Target, a bacterial gluconokinase: MSARRIVVMGVSGCGKSTVGARLADRLGLPFVEGDALHPAENVEQMRNGFALDDDMRWPWLDRISHTIQQHAEGAVVSCSALKRTYRQRLSMANAVFFLHIEVAREILLERMSSRRHFMPASLLDSQLATLEPLAPDEFGATLDGTANLPLLLSSAENALTLGTPEMGPVGW

Starting design, a 66-residue minibinder: QDKYIFVEIRLPGGRYIKLNFRLREDGSILINVKMKLNKELTEDEEERVRSIFRDALRLIKELAKQ

Backbone model:
Amino acid sequence: MSARRIVVMGVSGCGKSTVGARLADRLGLPFVEGDALHPAENVEQMRNGFALDDDMRWPWLDRISHTIQQHAEGAVVSCSALKRTYRQRLSMANAVFFLHIEVAREILLERMSSRRHFMPASLLDSQLATLEPLAPDEFGATLDGTANLPLLLSSAENALTLGTPEMGPVGW
Amino acid sequence: QDKYIFVEIRLPGGRYIKLNFRLREDGSILINVKMKLNKELTEDEEERVRSIFRDALRLIKELAKQ
Repeated sequence: MSARRIVVMGVSGCGKSTVGARLADRLGLPFVEGDALHPAENVEQMRNGFALDDDMRWPWLDRISHTIQQHAEGAVVSCSALKRTYRQRLSMANAVFFLHIEVAREILLERMSSRRHFMPASLLDSQLATLEPLAPDEFGATLDGTANLPLLLSSAENALTLGTPEMGPVGW
Repeated sequence: QDKYIFVEIRLPGGRYIKLNFRLREDGSILINVKMKLNKELTEDEEERVRSIFRDALRLIKELAKQ
């Protein structure tokens, strides 16, 4: 049996919600959009054009962690989870597999320039500066987010199988 | 202190799978994966990866007994 508590992480524009929703469907698990769990005060802060600090992130991350705990069968959640301390917070109650969708800056910029509404380069650079890639001692996998979606999903499933020492009958 | 096994499986076309097996002092094994694949693995490639994974897992479990 592959990992059942999964956070799909990465910077804005990496595809974490698309990958997360499709992966959840393939695994027969619920999908949760982590951004939907922000407390009202966080939403208001961001609506007014202000960045969140960590004091505002902790309640949000706790809601995500609680939501994961509520799904005994497992769940796939999208969450940027850019810092190791955020990931530690999310996995404090249960083991969580972090699936990092990694996309190079120039590819992200190319994706943004081809959209009608796009994230400013300064915001992307702030997220990239904040990002602490998955360390070798973390439970998770880093995947190349420039792969086509079917291959990316197949790679994600393989990584989930390899990331658990006990392989299920349908995994490797 | 923790013990590690690092495995890199190189595949044609610049593809790879990298595995980091970490045996923690409490006996748990964590596995970190990094992969770059531009096409699905062939059946032979899948069996090769599976065999290497199995051997690495066996080896780190033997280290846990020491």

The site centres on the target strand G140 to D144, with the loop before it and a neighbouring helix bearing S155, N158, A159 and L162. The binder's third strand pairs with the target strand through backbone hydrogen bonds, while its helix rests against target L162, P165 and W172. All structures and outcomes here come from computation, and none has been measured in an experiment.

Trial 1 makes the edit L57F, and predicted affinity falls sharply. In the starting design, L57 of the binder helix lies against target P165. With phenylalanine the binder can no longer be placed reliably, which suggests that the ring is too bulky for this spot.

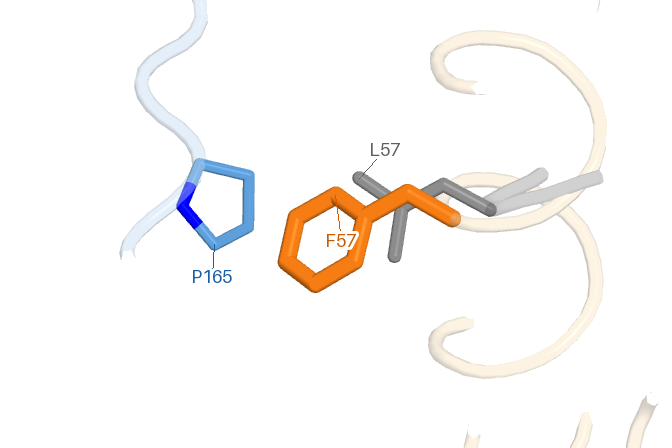
L57F beside target P165, with the old side chain in gray, the new one in orange and target residues in blue. Only one of the repeated predictions is pictured each time, with dashes for its possible hydrogen bonds; a bond that most other predictions lack is treated as absent in the text.

Trial 2, R50L, is predicted to bind far worse than the start. R50, also on the binder helix, leans on target W172, and the leucine variant has no dependable binding mode. Arginine can lay its flat, charged end over an indole ring, an interaction that leucine may be unable to replace.

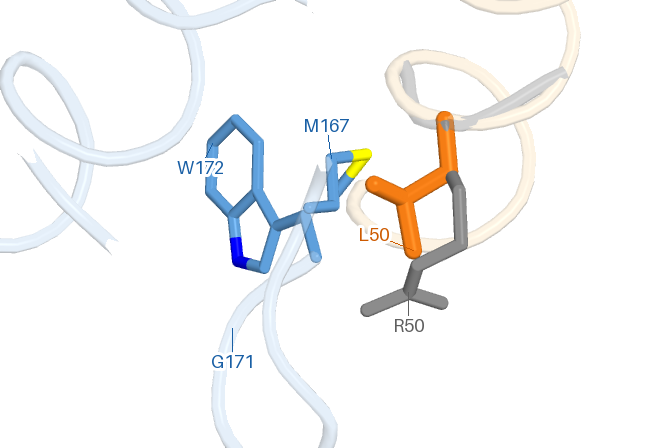
R50L laid onto the earlier pose, with target M167, G171 and W172.

In trial 3, N32I ranks far lower. From the binder's third strand, N32 hydrogen bonds to the backbone of target A135 and E138 and touches P136. An isoleucine side chain cannot form such bonds, a likely reason that the modelled complex becomes uncertain.

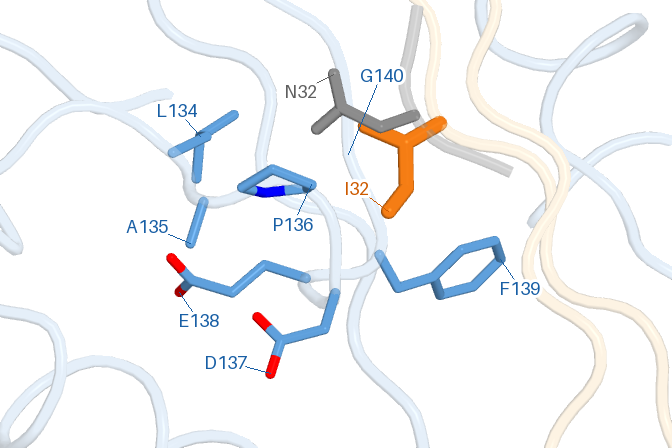
N32I and the target stretch from L134 to G140.

Trial 4 tries R50M, which is expected to be a much weaker binder. Methionine is long and flexible like the arginine that meets target W172, yet no convincing complex emerges. Reach alone does not appear to be enough here.

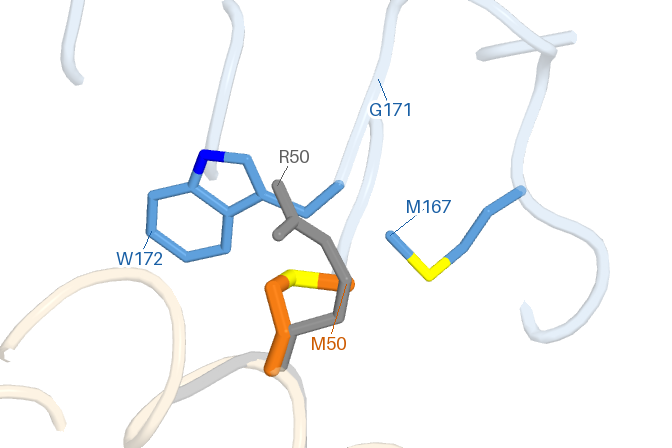
R50M superimposed on the earlier pose, near target M167, G171 and W172.

With R50V in trial 5, predicted affinity falls steeply. Valine is short, branched near the backbone and poorly suited to helices, so it may both lose the contact with target W172 and unsettle the binder helix. Its placement is too uncertain to show either effect.

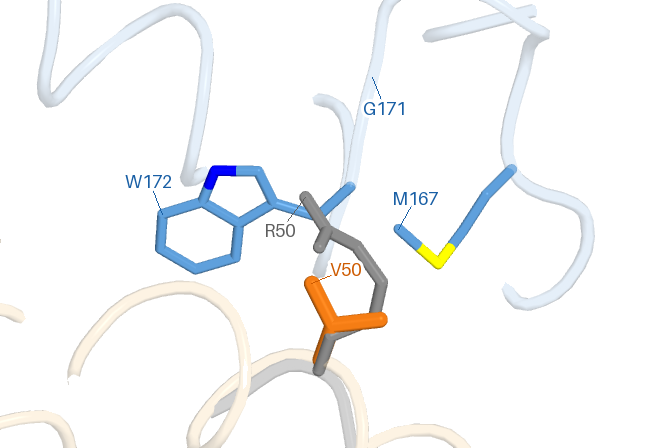
R50V shown in the earlier pose alongside target M167, G171 and W172.

Trial 6, N32T, is predicted to bind much more weakly. Threonine is polar and suits a strand, but the variant finds no well-defined position on the target. Its shorter side chain probably cannot reproduce the bonds from the asparagine amide to target A135 and E138.

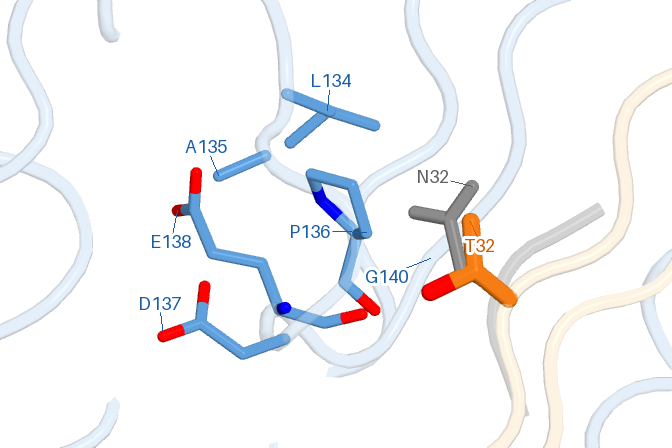
N32T overlaid on the earlier pose, with target loop residues including A135, P136 and E138.

Trial 7 introduces V49W and ranks lower than the start. V49 on the binder helix contacts target W172, and after the edit the docking is unreliable. A much larger side chain may crowd the space between the helix and the target.

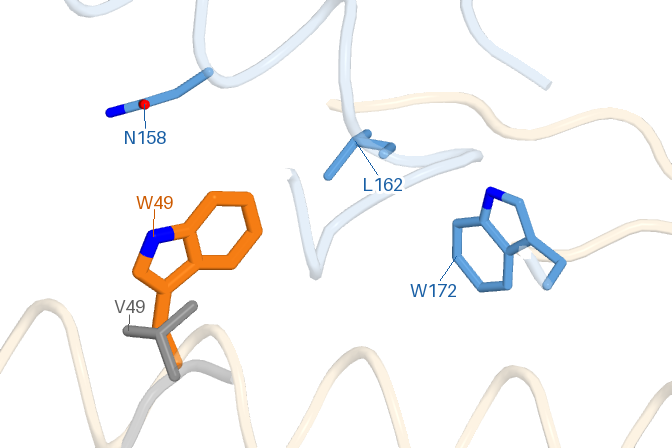
V49W with target N158, L162 and W172.

In trial 8, V33K is predicted to bind far worse. Binder V33 sits in the middle of the strand pairing, its backbone bonded to target G140 and T142 and its side chain nestled against A141, A159 and L162. Lysine would bring a charge into this nonpolar patch, which plausibly explains why no clear binding mode remains.

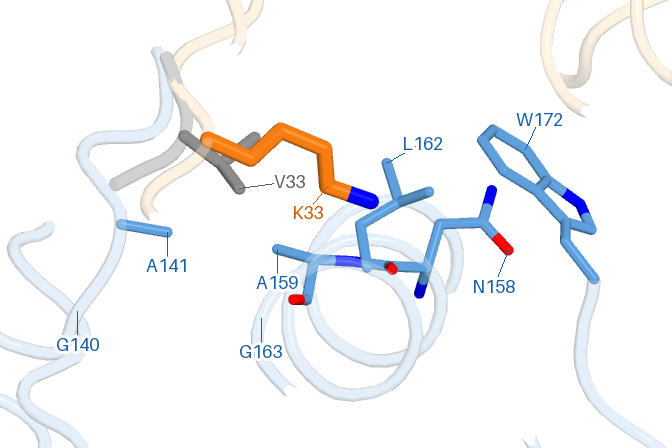
V33K placed on the earlier pose, among target residues including A141, A159 and L162.

Trial 9, V33F, also ranks far lower. Phenylalanine keeps the position hydrophobic, but the complex is again poorly defined. Taken with the lysine result, this suggests that the space by target A141, A159 and L162 suits a compact nonpolar side chain, and that a larger one pushes the paired strands apart.

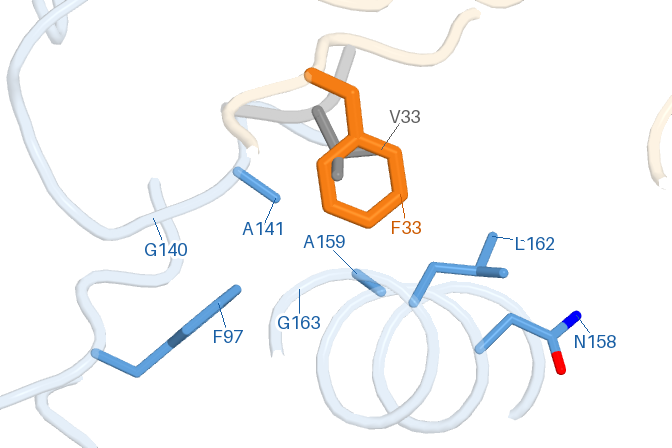
V33F with surrounding target residues, including F97, A141, A159 and L162.

Trial 10 makes the edit K34N, and predicted affinity rises greatly. K34, on the binder's third strand, forms a salt bridge with target E102 and rests on T142, whereas asparagine only grazes T142. Elsewhere, binder E40 gains contact with target L151 and binder V49 with target L162, while binder I17 leaves target W172 and binder I31 leaves target L162. The local contacts do not explain the gain, though the shorter residue may let the binder settle a little differently. K34N is carried forward in the best design so far.

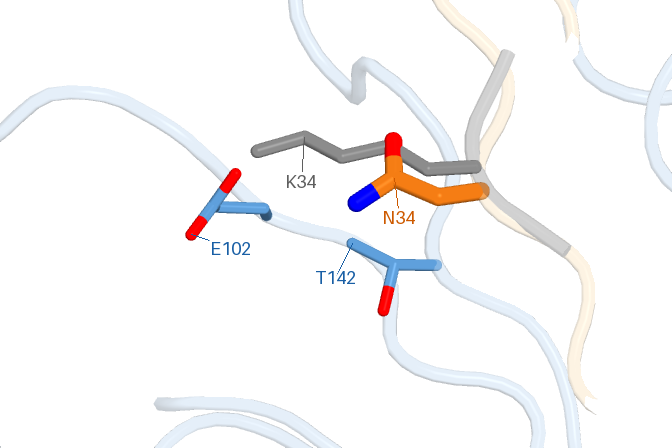
K34N with target E102 and T142.

Trial 11 adds R22V, which ranks about level with the K34N design. R22, on the binder's second strand, touches target D137 and hydrogen bonds to its backbone, but also lies near the like charge of target R84. Valine keeps only the contact with D137. Binder N20 loses its bond to the backbone of target P136, and binder D2 comes close to the similarly charged target D137. Relief of one repulsion may be offset by these costs, and the edit is not kept.

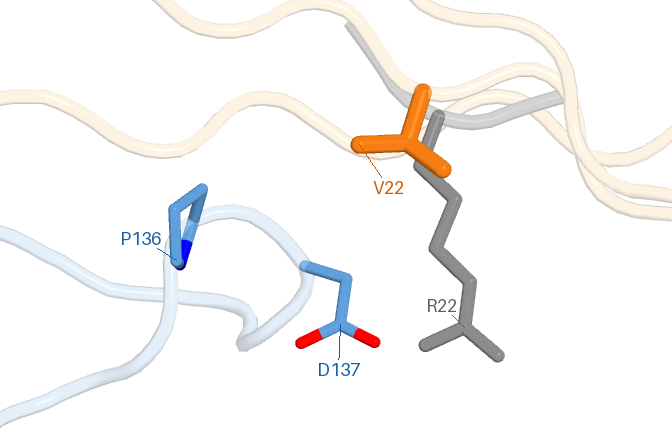
R22V next to target P136 and D137.

Trial 12, M35I, is expected to be a far weaker binder than the best design so far. Binder M35 continues the backbone pairing at target T142 and extends its side chain across L143, S155, N158 and A159. The isoleucine variant cannot be positioned with confidence, perhaps because a branched side chain fails to thread between the target's strand and helix as methionine does.

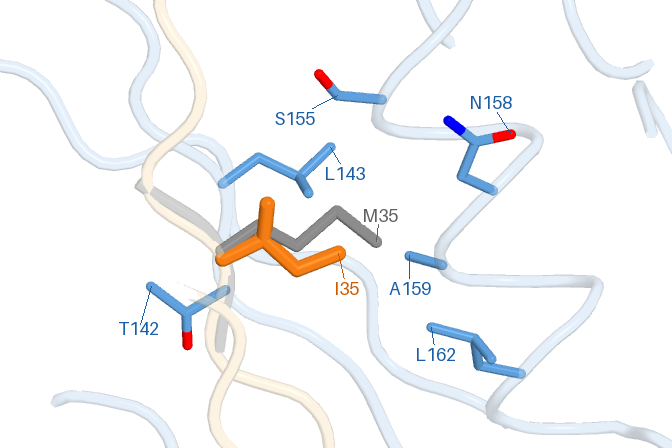
M35I laid over the earlier pose, with target residues including L143, S155, N158 and A159.

In trial 13, N32D is predicted to bind much worse. Aspartate has nearly the shape of asparagine, yet the arrangement with bonds to target A135 and E138 gives way to an uncertain one. Like isoleucine and threonine, it lacks the amide NH2, so the target loop probably needs a hydrogen bond donor at just this reach. The added negative charge may also be unwelcome beside target D137 and E138.

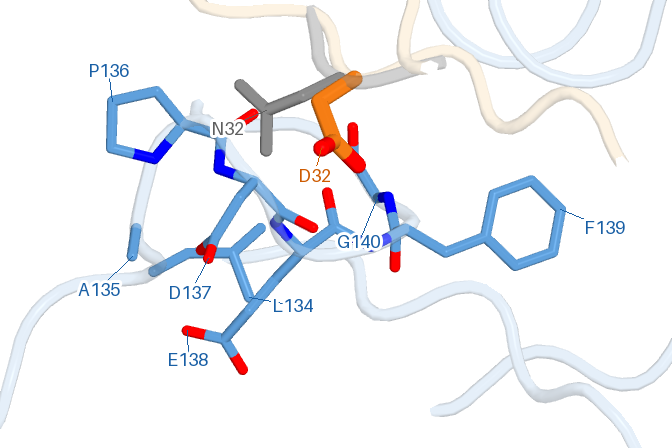
N32D set onto the earlier pose, beside target L134 to G140.

Trial 14 tests R50Y and ranks far lower. Tyrosine keeps the contact with target W172 and also reaches L162, while binder V49 loses its own contact with that leucine. None of leucine, methionine, valine or tyrosine stands in for arginine, which points to its charge or guanidinium group, although the contacts show no salt bridge to confirm this.

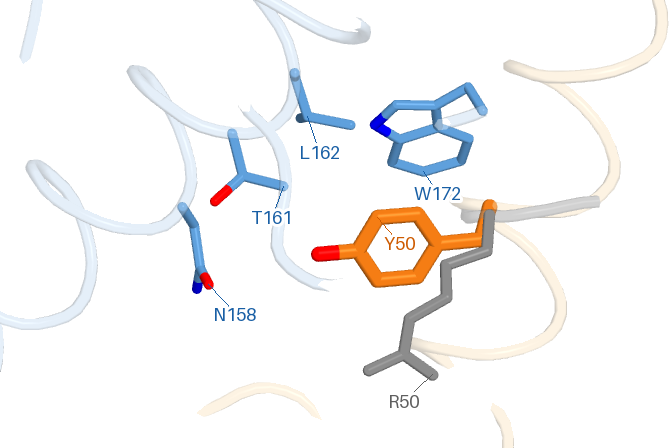
R50Y with target N158, T161, L162 and W172.

Trial 15, L37S, is predicted to bind more weakly. L37, in the loop after the binder's third strand, only brushes target A147, L151 and S155. Serine makes no lasting contact, and the binder sits differently on the target. The leucine may help hold the loop in shape, beyond what its light contacts suggest.

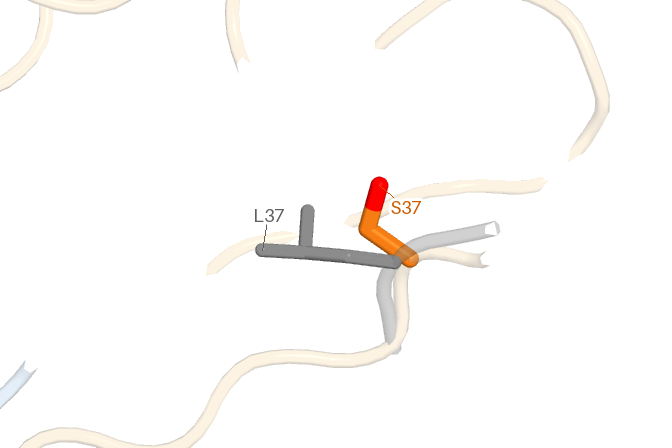
L37S with the old binder laid onto the new pose and no target residue near enough to draw.

With K36R in trial 16, predicted affinity falls a long way. K36, on the binder's third strand, forms a salt bridge with target D144, whereas arginine hardly meets that aspartate. The charge is unchanged, so the pairing seems to depend on the length and shape of lysine.

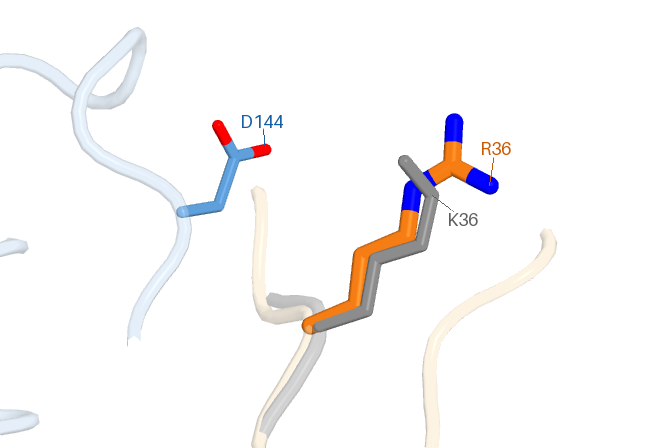
K36R and target D144.

Trial 17 introduces F53R, which is predicted to bind more tightly. F53 on the binder helix lies against target L162 and P165. Arginine gives up P165 but stays against L162 and hydrogen bonds to the backbone of L162 and T164, and binder I17 now touches target L162 too. Backbone carbonyls are often exposed where a helix ends, so arginine probably caps the target helix while its aliphatic stem preserves some packing. F53R joins K34N in the best design so far.

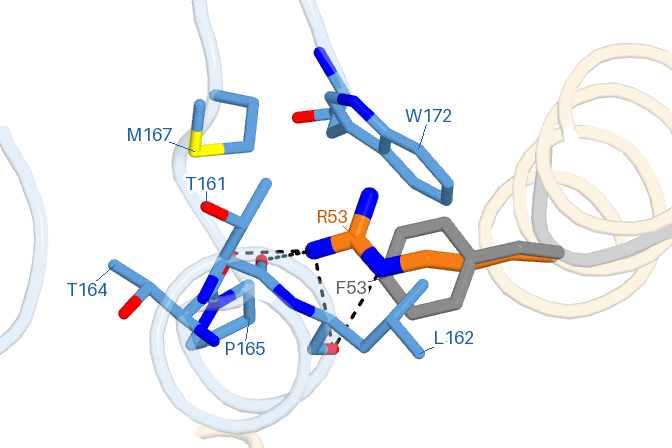
F53R with target residues including L162, T164 and P165.

Trial 18, I29L, leaves predicted affinity essentially unchanged. At this position on the binder's third strand, both side chains rest on target P165, so either nonpolar shape appears adequate. Binder N20 loses its bond to the backbone of target P136 without an evident net cost. I29 is retained.

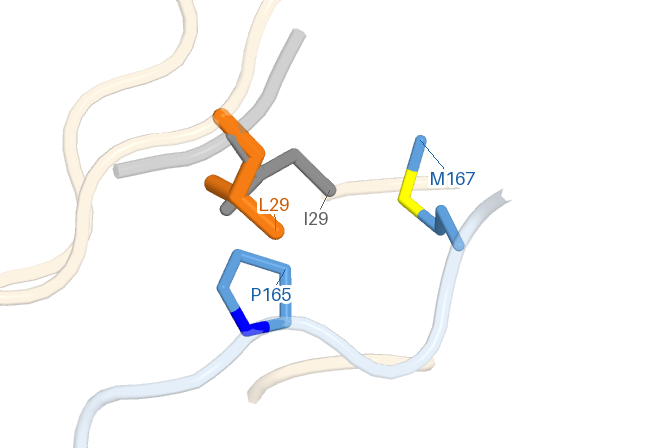
I29L near target P165 and M167.

In trial 19, E46K ranks about the same as the best design so far. E46 on the binder helix has no persistent contact with the target, and lysine only skims target W172. The position seems too peripheral for a charge reversal to matter, and the edit is not carried forward.

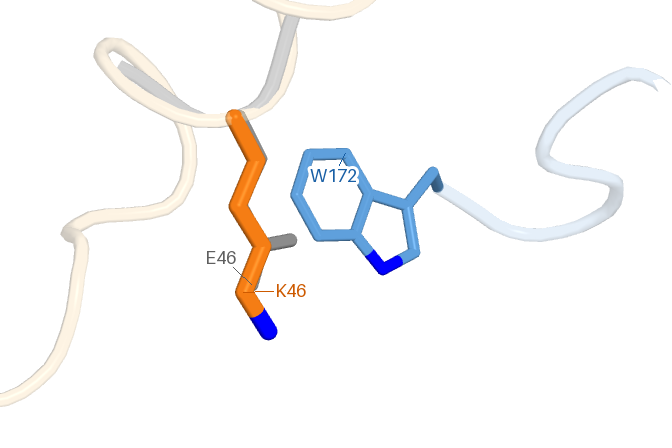
E46K with target W172.

The best design overall carries K34N and F53R. It ranks far higher than the start, and its interface is predicted with confidence.

Final design: QDKYIFVEIRLPGGRYIKLNFRLREDGSILINVNMKLNKELTEDEEERVRSIRRDALRLIKELAKQ

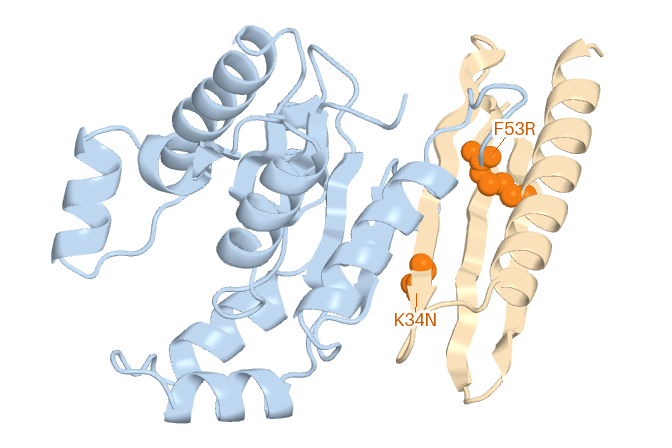
The whole final complex, with the target in pale blue, the binder in pale orange and the changed side chains N34 and R53 as orange spheres.

The predictions favor a binder that pairs a strand with target G140 and T142 and fits its side chains closely to the surfaces around it. On that strand they favor asparagine at 32 to bond with the target loop's backbone, a compact valine at 33, a flexible methionine at 35 and lysine at 36 opposite target D144. At binder position 34, asparagine is preferred to lysine even at the cost of a salt bridge. On the binder helix, they favor arginine at 53 for the backbone of target L162 and T164, arginine at 50, and modest aliphatic side chains at 49 and 57. Leucine is preferred to serine at loop position 37, while 22, 29 and 46 tolerate the edits tried.

The predictions disfavor charge or bulk at binder position 33, large aromatic rings at 49 and 57, and the neutral replacements tried at 50. Similar chemistry is no guarantee at the closely fitted positions, where N32D, M35I and K36R each bring a large fall in predicted affinity.